The target was a NUDIX domain-containing protein from Hyphomicrobiales.

Target sequence: MSIGKMLNFQYAALPYRKLSGTALEVMLITSRDTGRWVIPKGWPVVGEAAWDSAAREAREEAGLVGRTGRRAVGRYHYEKLLENGSSIWCMVEVFALEVEQQLASWPERDQRLTRWFVLQEAADAVDEPELGSVIRDLPNHIAPE

Starting binder sequence: NEKKEIVEEETELTFEWFKEDVSNPKSPFYDDPEEAIIQYSIYLVAKLFNLGIFTKEELLEVQEKFLKEMKEYVEELRKRQ

Here is the predicted structure of the unmutated complex.
Amino acid sequence: MSIGKMLNFQYAALPYRKLSGTALEVMLITSRDTGRWVIPKGWPVVGEAAWDSAAREAREEAGLVGRTGRRAVGRYHYEKLLENGSSIWCMVEVFALEVEQQLASWPERDQRLTRWFVLQEAADAVDEPELGSVIRDLPNHIAPE
Amino acid sequence: NEKKEIVEEETELTFEWFKEDVSNPKSPFYDDPEEAIIQYSIYLVAKLFNLGIFTKEELLEVQEKFLKEMKEYVEELRKRQ
Repeated sequence: MSIGKMLNFQYAALPYRKLSGTALEVMLITSRDTGRWVIPKGWPVVGEAAWDSAAREAREEAGLVGRTGRRAVGRYHYEKLLENGSSIWCMVEVFALEVEQQLASWPERDQRLTRWFVLQEAADAVDEPELGSVIRDLPNHIAPE
Repeated sequence: NEKKEIVEEETELTFEWFKEDVSNPKSPFYDDPEEAIIQYSIYLVAKLFNLGIFTKEELLEVQEKFLKEMKEYVEELRKRQ
């Protein structure tokens, strides 16, 4: 069975916070399927800008509120295996989210772990090499100038 | 104008990703760049449509220009083979 030729698009938030100096932390969450470390992501919604979709997924999945950039900081691919044995090729466009707070309650609180990682540890913890690269490159896309 | 800047930024970013995917042996588009042309035009138009600030005519103009650019790129790749 061939991998599907349709490019399926998702939007994700890369949640971060600034520590003292130039240090950053990134929040990762566990996937509900496998328990792998991932970032909040979901499918497009008609009439919703991509960065707003990313922000909504971060709130629903990780309880995060903050400032979302309107310019993608990168993208990554993954192959999503379906129950029928076929797969789809997904591209995930990633927007930086500077986290201002994590809410006390949110829809998926009981379904996923959330954890802050030092930047390099977050990049090493995710399975997708392209996502690891997006995480490592994050400092180049945020607030230097 | 602000709408023009948005279109230019999104088109440039999307075109860079298109070029990467048709050149990547692991991508399903490596062997079918014509399908990539279709899929990336849908992606760009969907993103702009969802901003809610473009008319149908403006979206069609963006789509036509983007399709032309991608087709020219694929033709250039084929000449190198």

Every structure and every effect on binding described here came from computation, not experiment.

## Variant 1: F29M, D32Q, Q39L, L51A

In the starting binder, F29 lay against target K5 and L7, and D32 formed a salt bridge with K5. Q39 touched target M6 and L7 and hydrogen-bonded to the L7 backbone, while L51 covered target A49 and W51. The predicted effect was strongly negative, so the starting design remained the incumbent. M29 and L39 only grazed the target, and Q32 and A51 made no lasting contact. Leucine's side chain cannot hydrogen-bond, and a loosened hold on the target's N-terminal loop probably contributed.

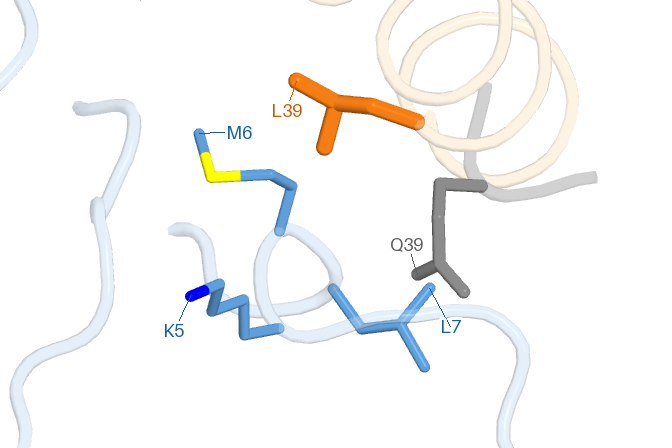
Q39L beside target K5, M6 and L7, with the old side chain gray, the new one orange and target residues blue, as in all close-ups. Dashes in these pictures mark polar contacts in a single prediction; the discussion ignores those that don't recur across predictions.

## Variant 2: L13Q, P28I, Q39S, Y40F

Binder L13 had brushed target A72 and E93, P28 rested on target W89, and Q39 bonded to the target's L7 backbone. Y40 contacted target L7 and M91 and hydrogen-bonded to R75. The set was expected to help and became the incumbent. Q13 gained a hydrogen bond to E93, I28 stayed on W89, S39 preserved the backbone bond, and F40 kept its hydrophobic contacts without the bond to R75. A polar partner for E93 may have mattered, though no substitution was tested alone.

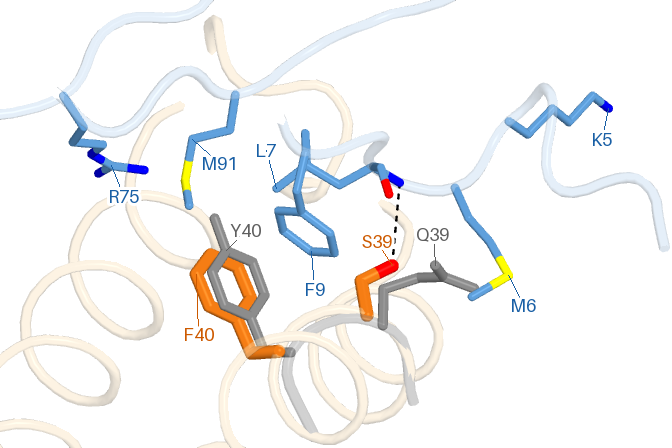
Y40F and Q39S with target L7, F9, R75 and M91.

## Variant 3: E35Y, F40I, Y43F, K47E

Binder E35 touched target M6, and F40 lay on target L7 and M91. Y43 sat against target F9 and M91, and both it and K47 bonded to target E93. The substitutions were expected to hurt badly and were dropped. No reliable binding arrangement emerged. Removing the tyrosine hydroxyl and reversing the lysine's charge plausibly left E93 facing repulsion where it had had partners.

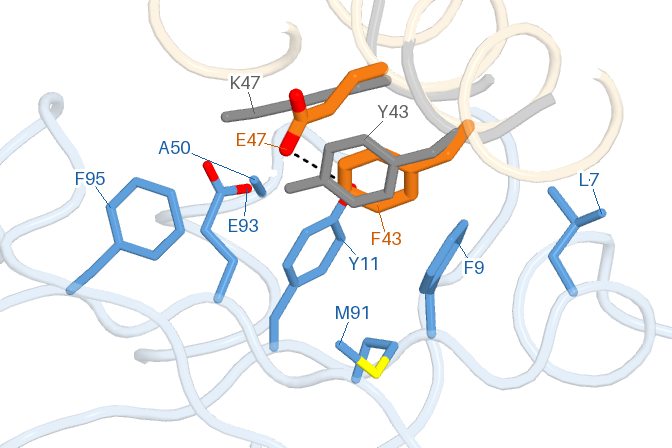
Y43F and K47E with target F9, Y11, M91 and E93.

## Variant 4: W17Y, D21L, I28W, Y43A

Binder W17 covered target R75, M91 and E93, and D21 made a salt bridge to R75 and a hydrogen bond to target H77. I28 touched target W89, and Y43 contacted target F9, M91 and E93. The predicted effect was severely negative, and the incumbent stood. The binder could not be placed with confidence, perhaps because it lost aromatic surface and polar bonds across the target's strands all at once.

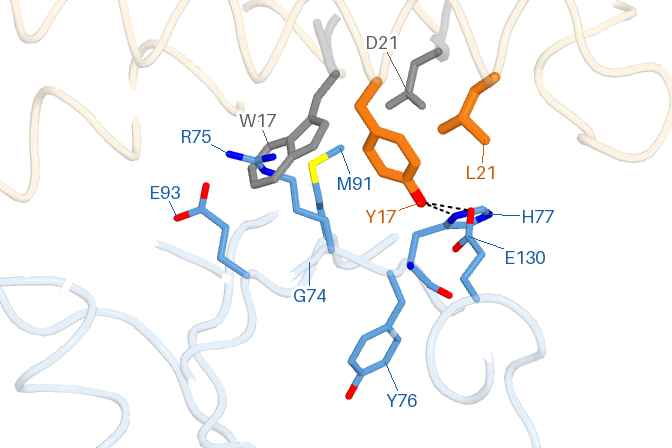
W17Y and D21L with target R75, H77, M91 and E93.

## Variant 5: W17F

Besides lying across target R75, M91 and E93, binder W17 made a backbone hydrogen bond to R75. This single substitution was expected to hurt and was not kept. F17 retained those contacts, and binder Q13 even gained some with target A72, although binder K47 left target A50. The contacts therefore explained little; tryptophan's larger ring may simply have filled the site better.

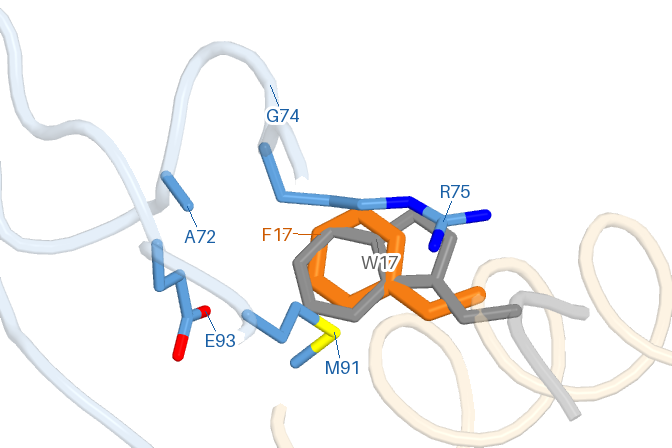
W17F with target A72, R75, M91 and E93.

## Variant 6: W17Y, N50R

Binder W17 sat on target R75, M91 and E93, while N50 touched target V46 and G47 and hydrogen-bonded to the G47 backbone. A large negative effect was predicted, leaving the incumbent in place. Y17 added a hydrogen bond to E93, but R50 abandoned the G47 loop contacts for target Y11 and P44, and binder D21 lost its bond to target H77. The new hydrogen bonds apparently did not make up for the smaller ring and the lost contacts.

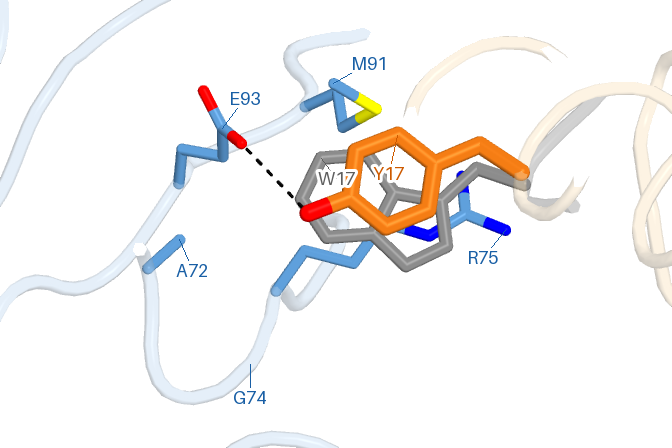
W17Y with target G74, R75, M91 and E93.

## Variant 7: Q13N, D21Q

Binder Q13 hydrogen-bonded to target E93, and D21 engaged target R75 and H77. The pair was expected to hurt and was discarded. The shorter N13 lost E93 and only skimmed R75, while neutral Q21 settled against target M91. Binder E20 also lost its salt bridge to R75, and W17 its backbone bond. An arginine stripped of its acidic partners was one likely cost.

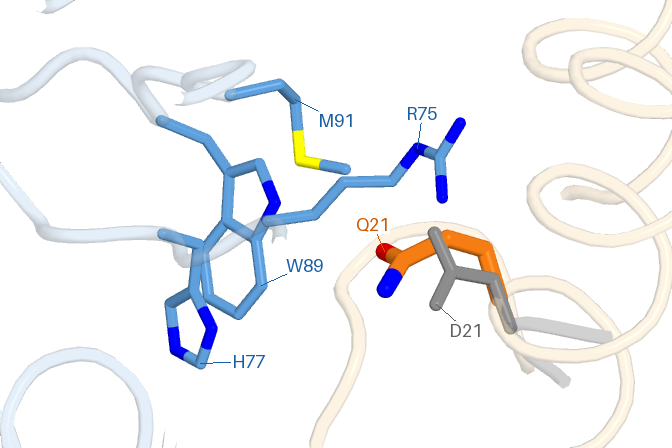
D21Q with target R75, H77, W89 and M91.

## Variant 8: K47Y

Binder K47 touched target A50 and formed a salt bridge with target E93. The predicted effect was negative, so lysine stayed. Y47 still reached A50 but no longer paired with E93, and binder N50 lost packing against target G47. This suggested that position 47 was valuable for its positive charge.

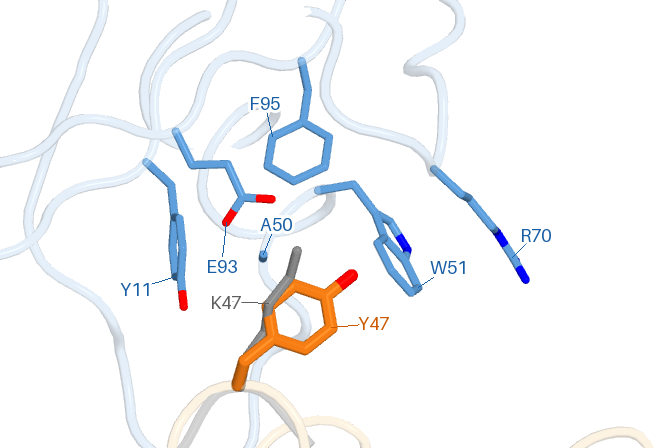
K47Y with target Y11, A50, W51 and E93.

## Variant 9: E35S

Binder E35 lay against target M6. Here the predicted effect was positive, and the variant became the incumbent. S35 touched target K5 instead, and binder I28 gained a backbone hydrogen bond to K5. Removing the glutamate may have let the target's N-terminal loop settle more favorably against the binder.

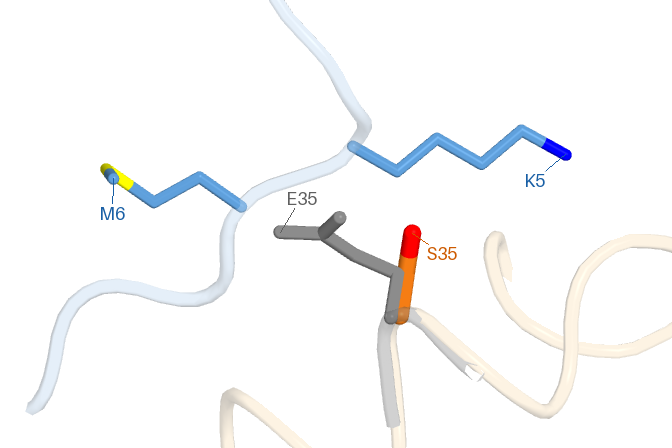
E35S with target K5 and M6.

## Variant 10: W17H, S39Q

Binder W17 spanned target A72, R75, M91 and E93, and S39 hydrogen-bonded to the backbone of target L7. The pair was expected to hurt greatly and was rejected. The model found no dependable pose. Glutamine had made the L7 bond in the starting design, so the smaller, more polar ring at 17 was the likelier cause, though this was not isolated.

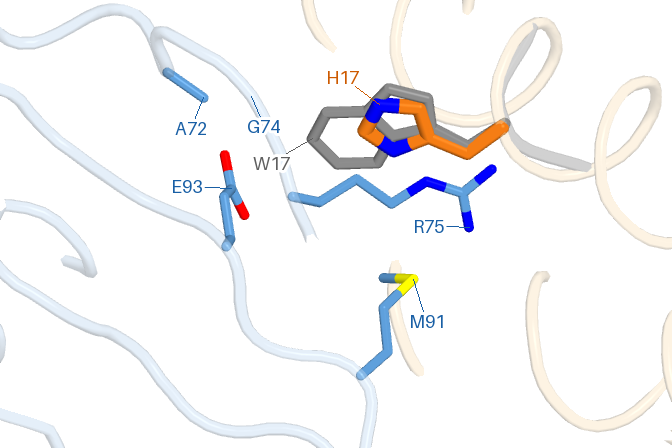
W17H, superimposed on the incumbent's pose, with target A72, R75, M91 and E93.

## Variant 11: F29M, Y43H

Binder F29 rested on target K5 and L7. Y43 rested on target F9 and M91 and hydrogen-bonded to E93. Together the substitutions were expected to help, making this the new incumbent. M29 held both of its predecessor's contacts, which it had not done in variant 1. H43 kept F9 and the E93 bond while exchanging M91 for target Y11. Elsewhere in the binder, Q13 switched from E93 to the target's A72 backbone, W17 reached target G74, and S39 reached F9. The compact histidine may have allowed a closer fit, but its share could not be separated from the methionine's.

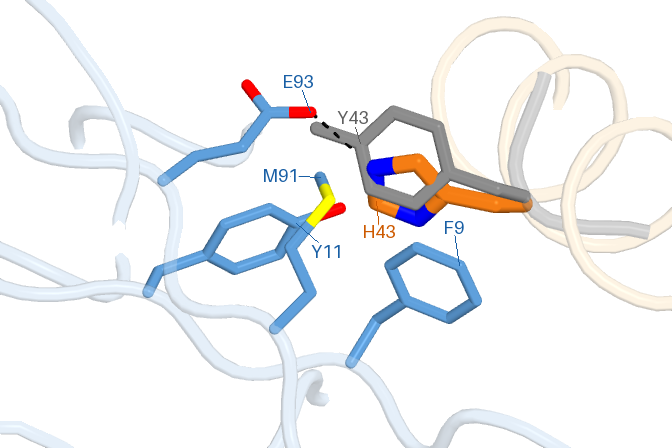
Y43H with target F9, Y11, M91 and E93.

## Variant 12: S35Y

By now, binder S35 made only glancing contact with target S2, K5 and M6. The predicted effect was neutral, and serine was retained. Y35 leaned on K5 and M6, while binder F40 lost target F9. Since a large ring was tolerated, the gain in variant 9 probably reflected the removal of glutamate more than a need for a small residue.

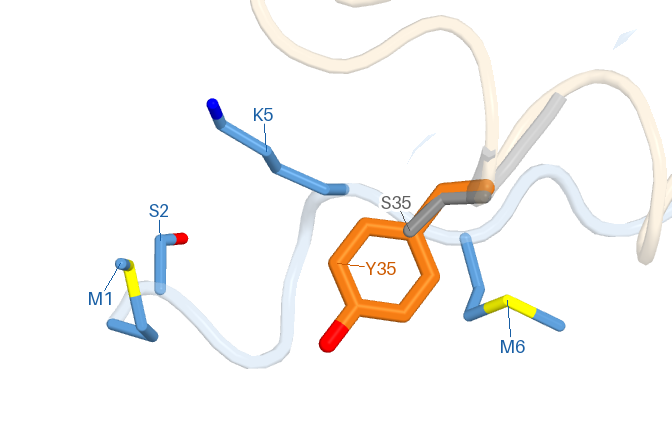
S35Y with target M1, S2, K5 and M6.

## Variant 13: D21W, S35N, F49Y, L51V

Binder D21 bonded to target R75 and H77, and L51 covered target A49 and W51. S35 brushed target S2, K5 and M6, and F49 brushed target V46. The combination was expected to hurt, and the incumbent was unchanged. W21 lay against target L7, H77 and M91 but gave up the polar bonds, V51 hardly reached its partners, and N35 and Y49 stayed marginal. As in variant 7, the missing aspartate was a plausible cause, here alongside weaker packing at 51.

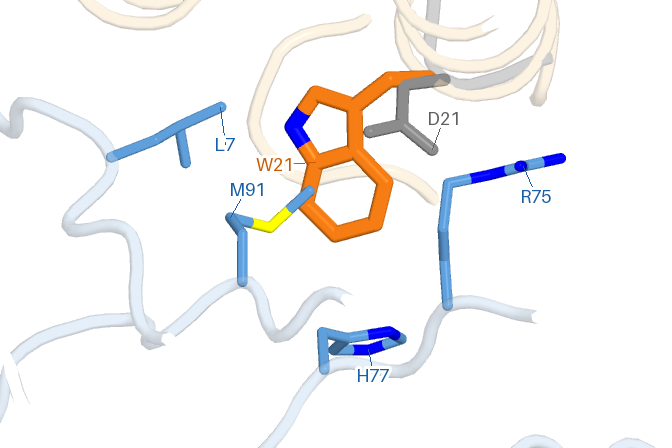
D21W with target L7, R75, H77 and M91.

## Variant 14: E20S, F40K, K47V, N50Q

Binder E20 and K47 formed salt bridges with target R75 and E93, respectively. F40 lay on target L7, F9 and M91, and N50 held the target's G47 backbone. The predicted effect was heavily negative, and none of the substitutions was carried forward. No trustworthy complex was obtained. Losing the salt bridges while putting a charge into a hydrophobic patch could account for this.

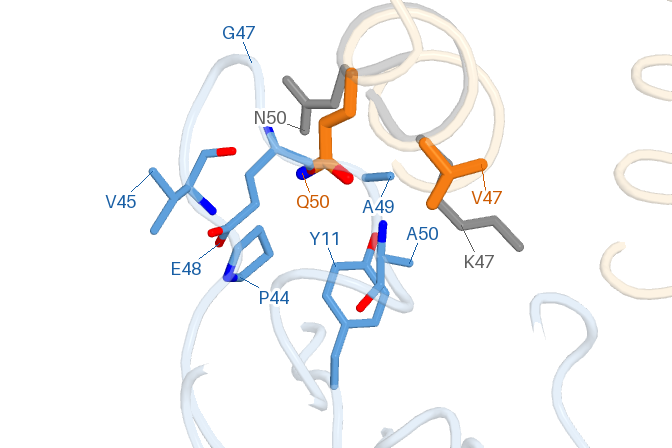
N50Q and K47V, superimposed on the incumbent's pose, with target Y11, V45, G47 and A50.

## Variant 15: F49H, L51I

Binder F49 just reached target V46, and L51 touched target A49 and W51. The pair was expected neither to help nor to hurt, and was not adopted. H49 remained peripheral, I51 kept W51, and binder N50 gained a backbone-to-backbone hydrogen bond with A49. Isoleucine seemed to preserve enough hydrophobic bulk at this edge.

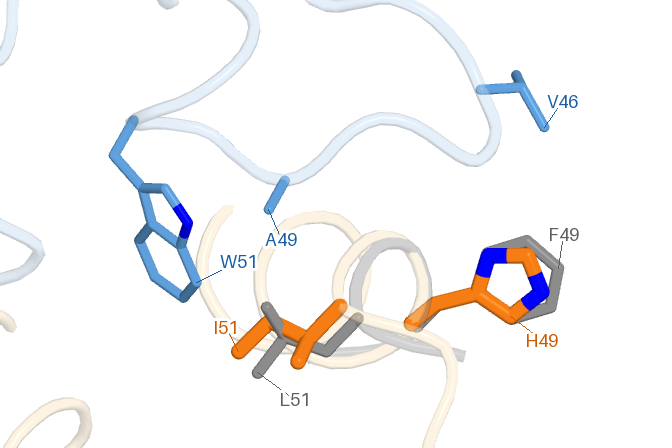
L51I and F49H with target V46, A49 and W51.

## Variant 16: E9D, S39A, H43Y, L51Y

Binder E9 made a salt bridge with target R71, and S39 bonded to the target's L7 backbone. H43 contacted target F9, Y11 and E93, and L51 contacted target A49 and W51. The predicted effect was negative, so the incumbent remained. D9 scarcely reached R71, and A39 kept F9 but lost L7. Y43 held the histidine's contacts and added target M91, while Y51 kept only W51. The missing serine hydroxyl was one possible cause among several.

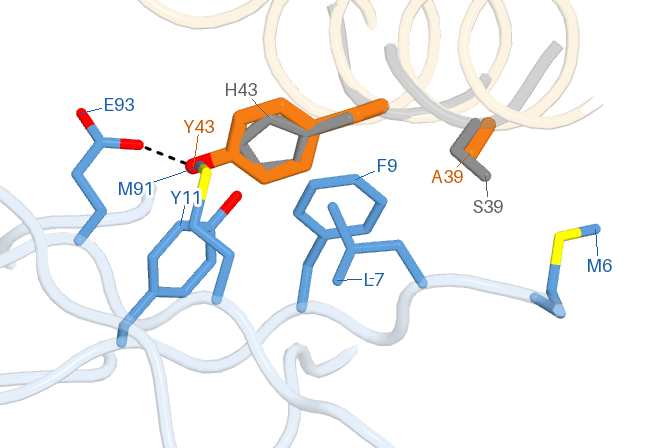
H43Y and S39A with target L7, F9, Y11, M91 and E93.

## Variant 17: E9M

Binder E9 paired with target R71. Replacing it was expected to make no real difference, and glutamate was kept. M9 lay against R71 without a salt bridge, and binder M29 gained target M6 while F40 lost target F9. The charge pair thus appeared dispensable, at least when packing took its place.

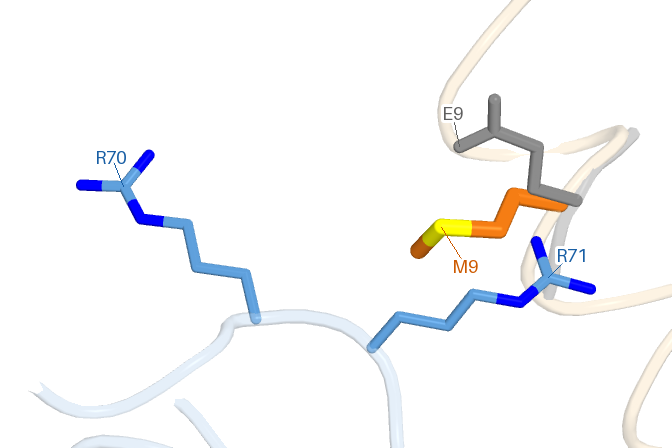
E9M with target R70 and R71.

## The final design and what the target favored

The best design was variant 11, which carried L13Q, P28I, F29M, E35S, Q39S, Y40F and Y43H. Its interface was modelled with confidence, and its predicted binding was far better than that of the starting design.

Final binder sequence: NEKKEIVEEETEQTFEWFKEDVSNPKSIMYDDPESAIISFSIHLVAKLFNLGIFTKEELLEVQEKFLKEMKEYVEELRKRQ

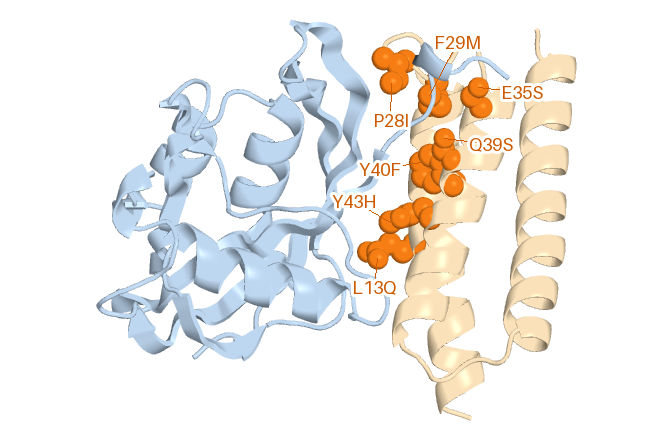
The whole final complex, with the target pale blue, the binder pale orange and side chains that differ from the start as orange spheres.

The predictions favored a hydrophobic center on the target's strands, with binder W17 over target R75, M91 and E93 and binder F40 against target L7, F9 and M91. Around it they favored complementary charges: binder E20 and D21 facing target R75, and binder K47 facing target E93. Single substitutions supported W17 and K47 directly, while the other preferences here rested on combined changes.

The better designs also placed hydrogen-bonding side chains at binder positions 13, 39, 43 and 50. In the final design, Q13, S39 and N50 bonded to the target backbone at A72, L7 and G47, and H43 bonded to E93 while touching F9 and Y11. Hydrophobic residues closed the edges, with binder I28 on target W89, M29 on target K5 and L7, and leucine or isoleucine at 51 on target W51. Binder positions 9, 35 and 49 tolerated some variety, although serine was preferred to glutamate at 35.

The predictions argued against a smaller ring at binder position 17 and against removing the positive charge at 47. Less directly, they disfavored losing the aspartate at 21, a nonpolar residue at 39, a charge at 40, a longer side chain at 50 and a smaller one at 51.